The target is a bacterial DUF4926 domain-containing protein.

Target sequence: MKMFDVVASLQDLPQQQVVKGQVGTVVEELDNDHVLVEFADVNGVAYAIATIPMGQLMKLKHAPA

Starting nanobody, numbered sequentially along the chain: QVQLQESGGGLVQAGGSLRLSCAASEHLDRFIFLGWFRQAPGKEREFVAAITVPRGRGYYADSVKGRFTISRDNAKRTQYLQMSSLKPEDTAVYYCAATDRLVNLLRPENYNYWGQGTQVTVSS

Computed backbone of the complex, before any changes:
């Protein structure tokens, strides 16, 4: 996974306040196994900027609008 | 024990600038996130800014984007919050925080080290 990848959470992550299927953007690569992901609501306000193991994410094919 | 101490708070006129400092008793490399939160009377503590220690990237609440800048100086074991274009709505007690946990940086409950707070008052 790389910076600015669009990803979905594969599981509920309660400590990160992320629910399975929520979509976010990778904003930082923290180490070999973890990325920082920003999840924003419909108004673009971030509700989580969370460390997530890469194995808990699915990279999405999403063209910019 | 990790200790954090804020300084630099005070009274400033609207439109003014202020720099807050937060000195740590330990090397900053032991943390993953460093942050600032603020609390106005009668309100809950709210996120202001955070910086990741590995890459040094800053993340900001929408209400302060473009006006506040978080930074750190590893040699001085100090993080900073540069505040510009201050508004009366920025009046609050500002708390520095740090955590060594890999969690959500927006949430105050994810930070396990806190300073005592410094008052910032912005007059109109």
């Amino acid at each position: 996974m790389k910076m600015f990848d669009v990803v979905a959470s594969l599981q509920d992550l309660p400590q990160q306040q992320v629910v399975k299927g929520q979509v976010g953007t990778v904003v930082e690569e923290l180490d070999n196994d973890h990325v920082l992901v920003e999840f924003a609501d419909v108004n673009g306000v971030a509700y989580a900027i969370a460390t997530i193991p890469m194995g808990q994410l699915m990279k999405l094919k999403h063209a910019p609008a | 024990q990790v200790q954090l101490q804020e300084s630099g708070g005070g009274l400033v006129q609207a439109g003014g600038s202020l720099r807050l400092s937060c000195a740590a008793s330990e090397h900053l490399d032991r943390f993953i996130f460093l942050g600032w939160f603020r609390q106005a009377p009668g309100k809950e503590r709210e996120f202001v800014a955070a910086i990741t220690v590995p890459r040094g990237r800053g993340y900001y609440a929408d209400s302060v984007k473009g006006r506040f800048t978080i930074s750190r100086d590893n040699a001085k074991r100090t993080q900073y919050l540069q505040m510009s274009s201050l508004k009366p709505e920025d009046t609050a007690v500002y708390y520095c925080a740090a955590t060594d946990r890999l969690v959500n940086l927006l949430r105050p409950e994810n930070y396990n080290y806190w300073g005592q707070g410094t008052q910032v008052t912005v007059s109109s």

All structures and binding effects described here come from computation, and none has been measured.

## Step 1: Phe33→Tyr

The binder's Phe33, in CDR1, rests against the target's Leu36. Changing it to Tyr is predicted to stabilize the complex, and this design becomes the parent.

The ring keeps its contact and now hydrogen-bonds to both the backbone and side chain of target Thr51, so the added hydroxyl probably explains the gain. Nearby contacts rearrange too: binder Ile32 reaches Thr51, while Val103 loses its backbone bond to that residue.

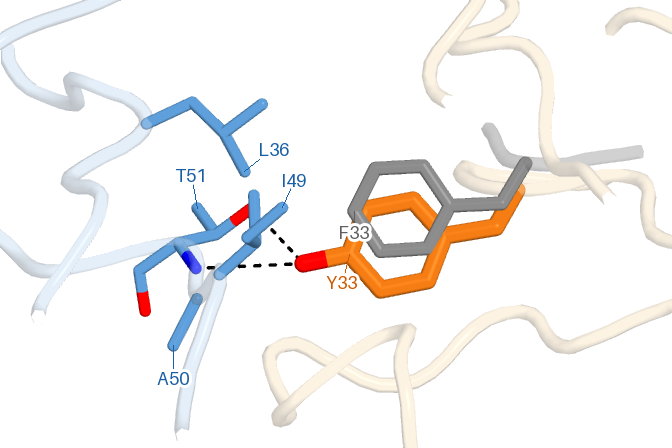
Phe33→Tyr, with the old side chain in gray, the new one in orange, and target Leu36, Ile49, Ala50 and Thr51 in blue. Here and below, any dashes link polar atoms that lie close in one sampled model; the text goes by what most predictions agree on, which may be fewer bonds.

## Step 2: Val103→Asn

In CDR3, Val103 only grazes the target's Gln15, Gln16 and residues 49 to 51. With Asn here, the design ranks about level with the parent, which stays.

Asn103 restores the backbone bond to target Thr51, and binder Asn104 gains a bond to the backbone of target Gln16. These bring no evident advantage, a reminder that extra hydrogen bonds need not improve a design.

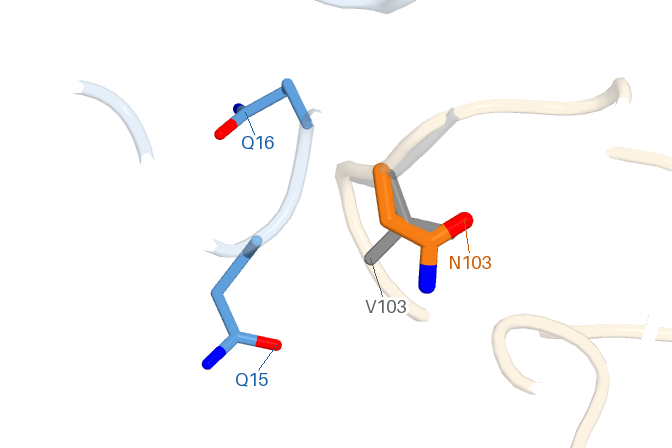
Val103→Asn beside target Gln15 and Gln16.

## Step 3: Tyr59→Trp

Tyr59, in CDR2, lies against the target's Val27, Leu36 and Ile49 and hydrogen-bonds to its Glu28. The Trp variant ranks far worse and is dropped.

Trp covers the same hydrophobic residues but makes no bond to Glu28. Losing that polar anchor is a likely cause, and the larger ring may also fit less comfortably.

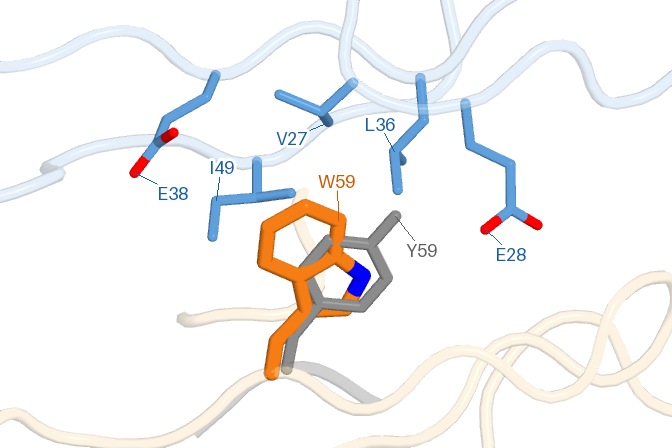
Tyr59→Trp with target Val27, Glu28, Leu36, Glu38 and Ile49.

## Step 4: Thr52→Ser + Asn110→Arg

Thr52, in CDR2, hydrogen-bonds to target Glu28 and packs against both it and Leu30. Asn110, in CDR3, bonds to target Gln17. Together, the changes are predicted to diminish binding sharply, so neither is kept.

No reliable binding arrangement emerges. Ser lacks the methyl group that helps Thr pack, and Arg is much longer than Asn, but their effects cannot be separated here.

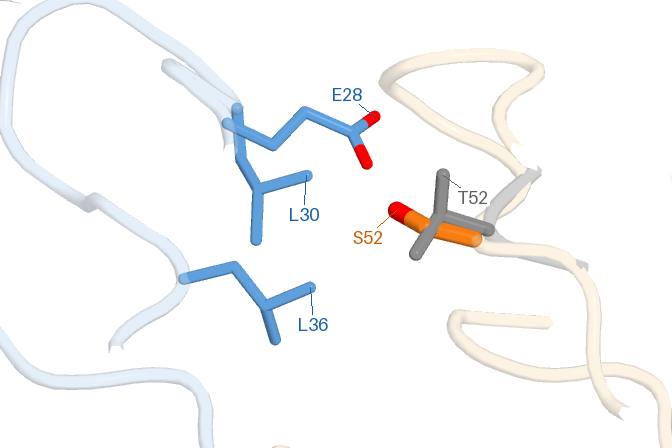
Thr52→Ser, overlaid on the parent's pose, near target Glu28, Leu30 and Leu36.

## Step 5: Leu102→Phe

Leu102, in CDR3, touches target Thr51 and bonds through its own backbone to target Gln16. Phe outperforms it in silico, giving a new parent that carries Tyr33 and Phe102.

Both contacts survive, and the ring also packs against target His34. Engaging the histidine while staying in touch with Thr51 plausibly accounts for the improvement.

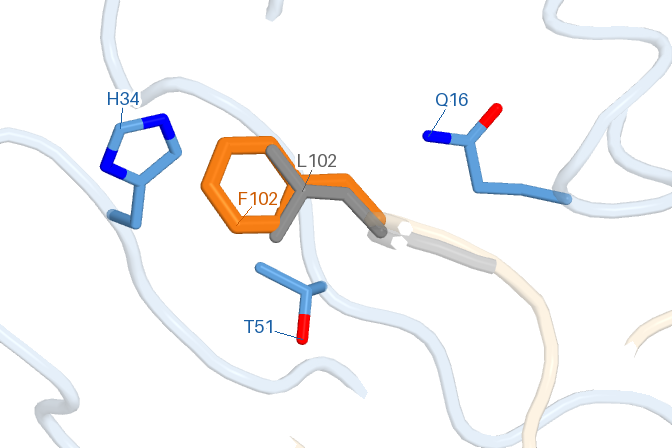
Leu102→Phe among target Gln16, His34 and Thr51.

## Step 6: Thr52→Arg

This change replaces only Thr52, the binder residue that bonds to target Glu28 and packs beside Leu30. It is predicted to destabilize the complex severely, and the parent stands.

An arginine near a glutamate might suggest a salt bridge, yet Arg52 contacts only Leu30. Binder Ile32, Tyr33 and Arg55 each lose an interaction as well. The long side chain seems to disturb a space that suits compact Thr.

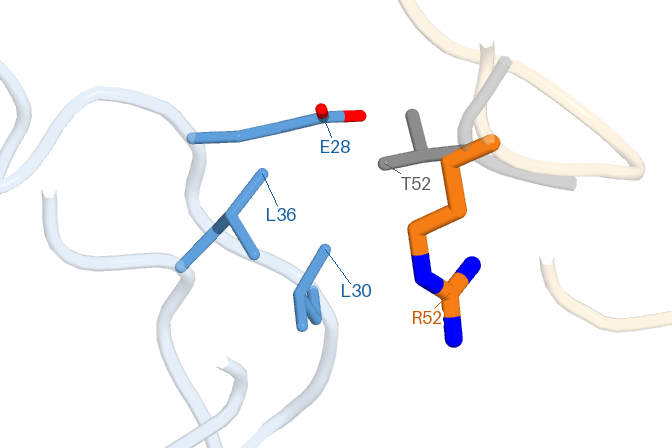
Thr52→Arg with target Glu28, Leu30 and Leu36.

## Step 7: Arg57→Ser

Arg57, in CDR2, leans on target Glu28 and hydrogen-bonds to the backbone of target Val27. Shortening it to Ser leaves predicted binding essentially unchanged, and the parent keeps Arg.

Ser57 makes its own hydrogen bond to Glu28, which may offset what is lost. A positive charge appears unnecessary here, despite the acidic neighbor.

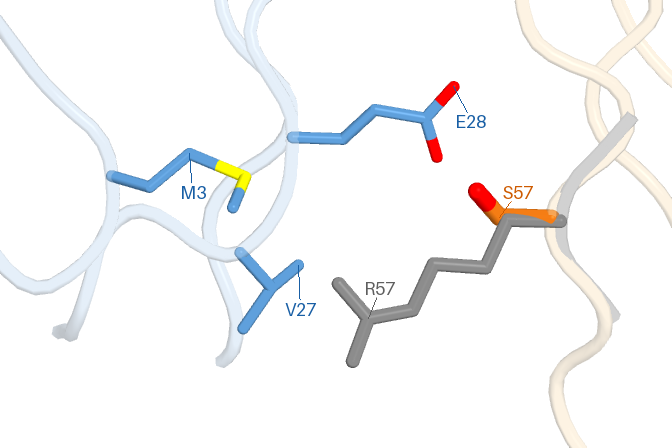
Arg57→Ser near target Met3, Val27 and Glu28.

## Step 8: Leu106→Val

Leu106, in CDR3, stretches along the target's Ala46, Tyr47, Ala48 and Ile49. The design with Val ranks worse and is set aside.

Of those four residues, the shorter side chain reaches only Ile49. Reduced packing is the probable cost, and a new bond from binder Glu109 to target Gln17 does not make up for it.

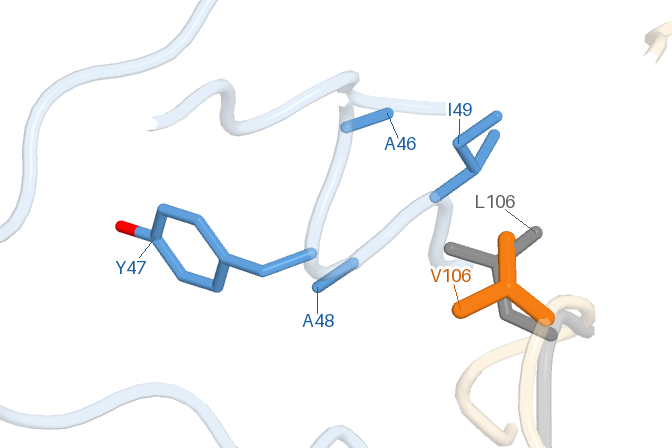
Leu106→Val along target Ala46, Tyr47, Ala48 and Ile49.

## Step 9: Asn104→Tyr + Arg107→Leu

Asn104, in CDR3, hydrogen-bonds to the target's Gln17 and to the backbone of its Tyr47 and Ile49, while packing against Gln16 and Ala48. Binder Arg107 rests on Gln17. The double change underperforms badly in silico and is discarded.

The variant has no dependable modelled position on the target. A bulky Tyr could hardly reproduce the bonds of a small amide, which makes position 104 the stronger suspect, although the pair does not isolate it.

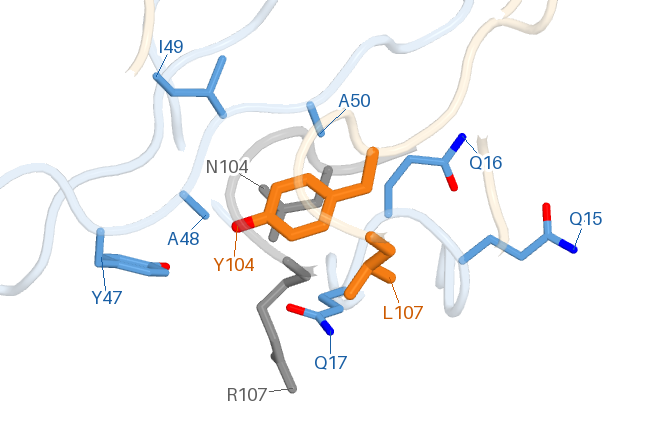
Asn104→Tyr + Arg107→Leu beside target residues 15 to 17 and 47 to 50.

## Step 10: Phe102→Tyr + Leu106→Val

The binder's Phe102 packs against target His34 and Thr51, with a backbone bond to Gln16, and Leu106 covers target residues 46 to 49. Changing both is predicted to diminish binding, so the parent remains.

Tyr102 keeps all the contacts of Phe, whereas Val106 again reaches only Ile49. Since Val106 alone ranked worse in step 8, it could explain this result, leaving the effect of Tyr102 uncertain.

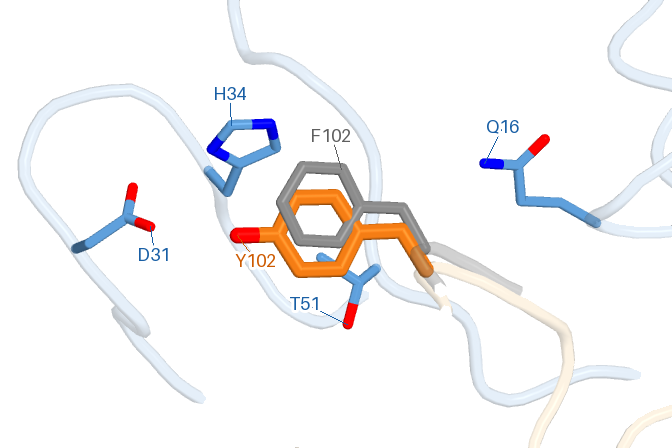
Phe102→Tyr with target Gln16, Asp31, His34 and Thr51.

## Step 11: Phe102→Val

Here Phe102, with its contacts to target Gln16, His34 and Thr51, is changed by itself. Val ranks far worse and is not carried forward.

Only the Thr51 contact remains, and binder Ile32, Thr52 and Asn104 also lose interactions. Val is probably too short to engage His34, and its branching close to the backbone may shift the loop enough to break the Gln16 bond.

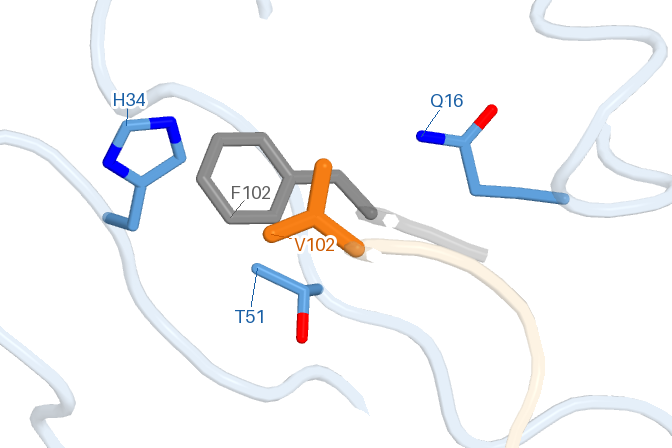
Phe102→Val facing target Gln16, His34 and Thr51.

## Step 12: Arg107→Pro

Arg107, in CDR3, packs against just one target residue, Gln17. Pro makes no clear difference to the ranking, and the parent is retained.

Pro107 hardly meets Gln17, while binder Asn104 gains a backbone bond to target Gln15. Tolerance of so different a residue suggests that the Arg side chain contributes little, and adds to the suspicion that Tyr104 caused the trouble in step 9.

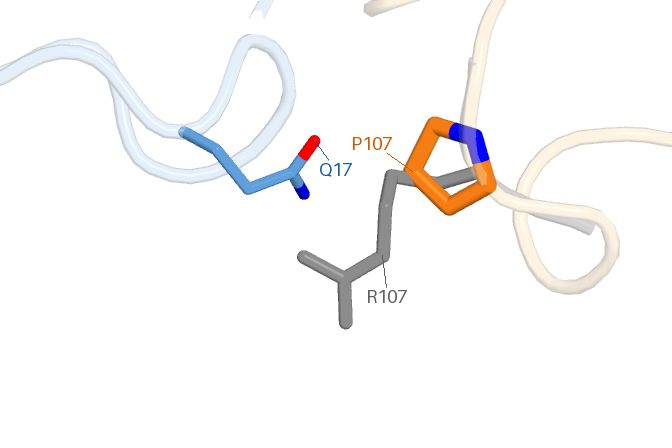
Arg107→Pro next to target Gln17.

## Step 13: Leu105→Arg

Leu105, in CDR3, sits against the target's Leu36 and Ile49 and pairs its backbone with that of Ile49. Arg is predicted to destabilize the complex greatly, and the change is dropped.

With no trustworthy pose, there are no new contacts to read. The likely problem is a charged group entering a hydrophobic patch, where it would give up water without finding a suitable partner.

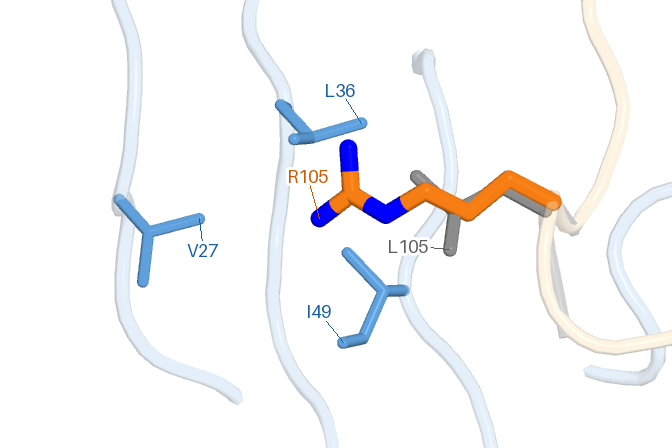
Leu105→Arg, overlaid on the parent's pose, with target Val27, Leu36 and Ile49.

## Step 14: Val103→Ile + Asn104→Asp

Binder Val103 touches the target only lightly, while Asn104 bonds to target Gln17 and the backbone of Tyr47 and Ile49. This pair ranks far below the parent and goes no further.

The prediction settles on no convincing arrangement. Asp matches Asn in size, but it is charged and its side chain cannot donate hydrogen bonds to backbone carbonyls. That could undo the network at 104, though Ile103 may also contribute.

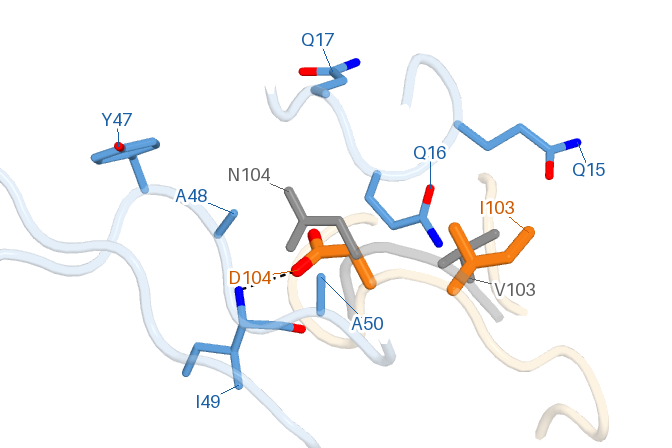
Val103→Ile + Asn104→Asp near target residues 15 to 17 and 47 to 50.

## Step 15: Tyr59→Trp

The change from step 3 returns, now in the parent containing Phe102. Binder Tyr59 still contacts target Val27, Leu36 and Ile49 and bonds to Glu28. Trp again underperforms in silico, though less severely, and Tyr stays.

The Glu28 bond disappears once more, and binder Leu105 loses its contact with target Leu36. Besides lacking the hydroxyl, the larger ring may crowd its neighbor.

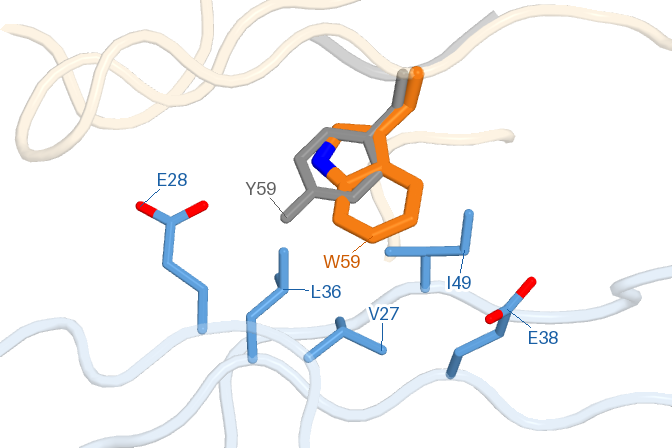
Tyr59→Trp beside target Val27, Glu28, Leu36, Glu38 and Ile49.

## Step 16: Tyr33→Val

The binder's Tyr33 packs against target Leu36 and hydrogen-bonds to Thr51. Replacing it with Val is predicted to diminish binding drastically, so Tyr is kept.

Val33 makes no consistent contact with the target, and several interactions gained in step 1 vanish. Alongside the earlier Phe, this suggests that the ring supplies reach and packing, while the hydroxyl adds a polar anchor.

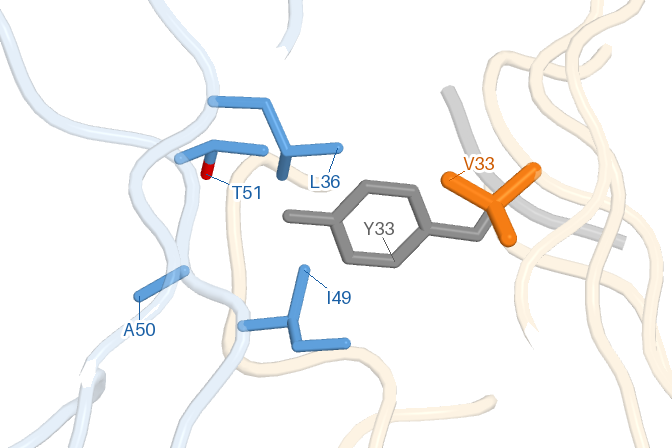
Tyr33→Val with target Leu36, Ile49, Ala50 and Thr51.

## Step 17: Tyr59→Phe

This change removes just the hydroxyl from binder Tyr59, which bonds to target Glu28 while the ring covers Val27, Leu36 and Ile49. The variant ranks worse, leaving the parent in place.

Phe preserves the hydrophobic contacts and loses the bond. With no added bulk to blame, this is the clearest evidence that the hydrogen bond to Glu28 matters.

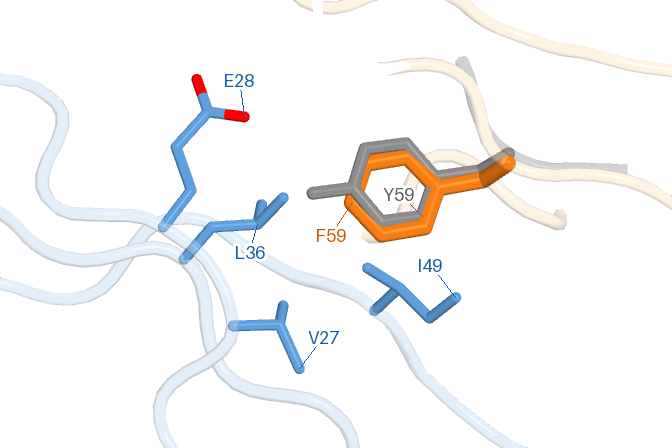
Tyr59→Phe among target Val27, Glu28, Leu36 and Ile49.

## Step 18: Phe102→Asp + Leu105→Met

Binder Phe102 packs against target His34 and Thr51 and bonds through its backbone to Gln16. Leu105 contacts target Leu36 and Ile49. The combination is predicted to boost binding and becomes the parent, with Tyr33 retained.

Asp102 hydrogen-bonds to His34 while keeping the Gln16 and Thr51 contacts. Met105 preserves the packing and backbone pairing of Leu, and binder Val103 now packs against target Gln15. A polar partner may suit the histidine, or flexible Met may fit the patch better, but neither change is tested alone.

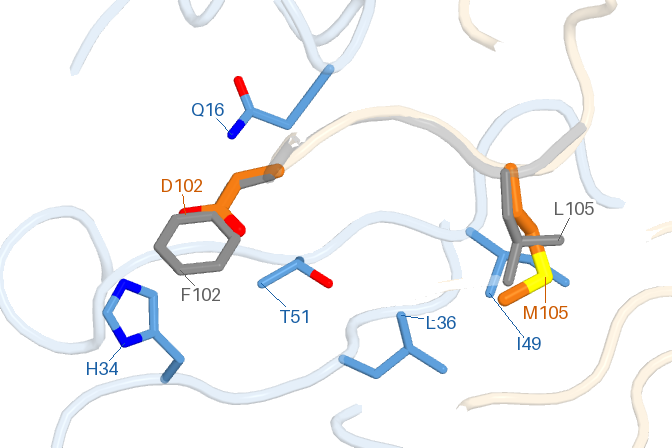
Phe102→Asp + Leu105→Met with target Gln16, His34, Leu36, Ile49 and Thr51.

## Step 19: Met105→Leu + Leu106→Tyr

Binder Met105 lies against target Leu36 and Ile49, and Leu106 runs along target residues 46 to 49. Changing both ranks far worse, and the parent is unchanged.

No credible pose is found. Leu105 was accommodated in earlier parents, so the bulky Tyr106 is the likelier cause, although Leu105 has not otherwise been tried alongside Asp102.

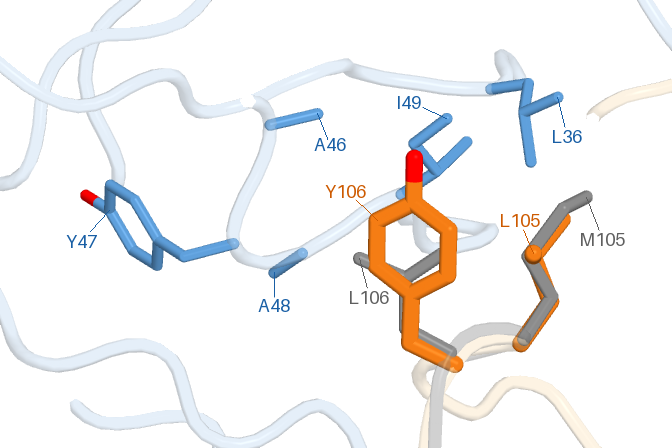
Met105→Leu + Leu106→Tyr near target Leu36 and residues 46 to 49.

## The resulting design

The best design is the one from step 18, which differs from the start by Phe33→Tyr + Leu102→Asp + Leu105→Met. It ranks far better than the starting nanobody, and its interface is predicted with confidence.

Final sequence: QVQLQESGGGLVQAGGSLRLSCAASEHLDRFIYLGWFRQAPGKEREFVAAITVPRGRGYYADSVKGRFTISRDNAKRTQYLQMSSLKPEDTAVYYCAATDRDVNMLRPENYNYWGQGTQVTVSS

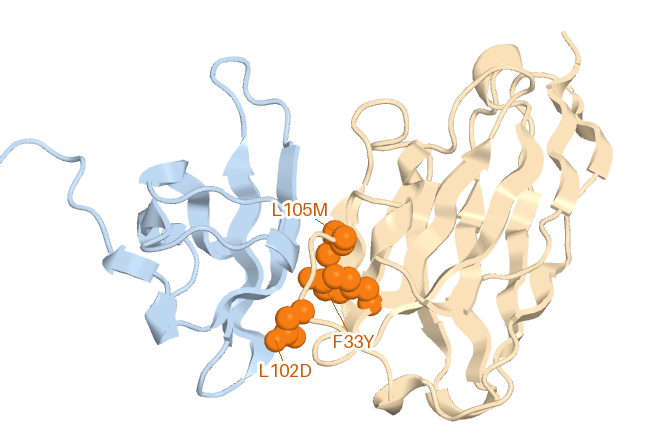
The whole final complex, with the target in pale blue, the binder in pale orange and the side chains that differ from the start as orange spheres.

## What this target wants

The predictions favor a binder that covers the hydrophobic strand surface around target Val27, Leu36 and Ile49 and makes hydrogen bonds at its edges. Tyrosines at binder positions 33 and 59 do both jobs, packing with their rings and bonding to target Thr51 and Glu28, respectively. Compact Thr at binder position 52 provides another bond to Glu28.

In CDR3, the favored residue at 102 engages target His34, either by packing, as Phe does, or by hydrogen bonding, as Asp does in the design with Met105. Position 105 suits a nonpolar Met or Leu, and 106 suits Leu, which spans target residues 46 to 49. Asn104 appears worth preserving for its bonds to the target backbone, though it was only changed in pairs. Binder positions 57, 103 and 107 each tolerate a quite different residue.

The predictions argue against Arg at binder positions 52 or 105, against shrinking 33, 102 or 106 to Val, and against losing the hydroxyl at 59. With less certainty, they also disfavor Tyr or Asp at 104 and Tyr at 106.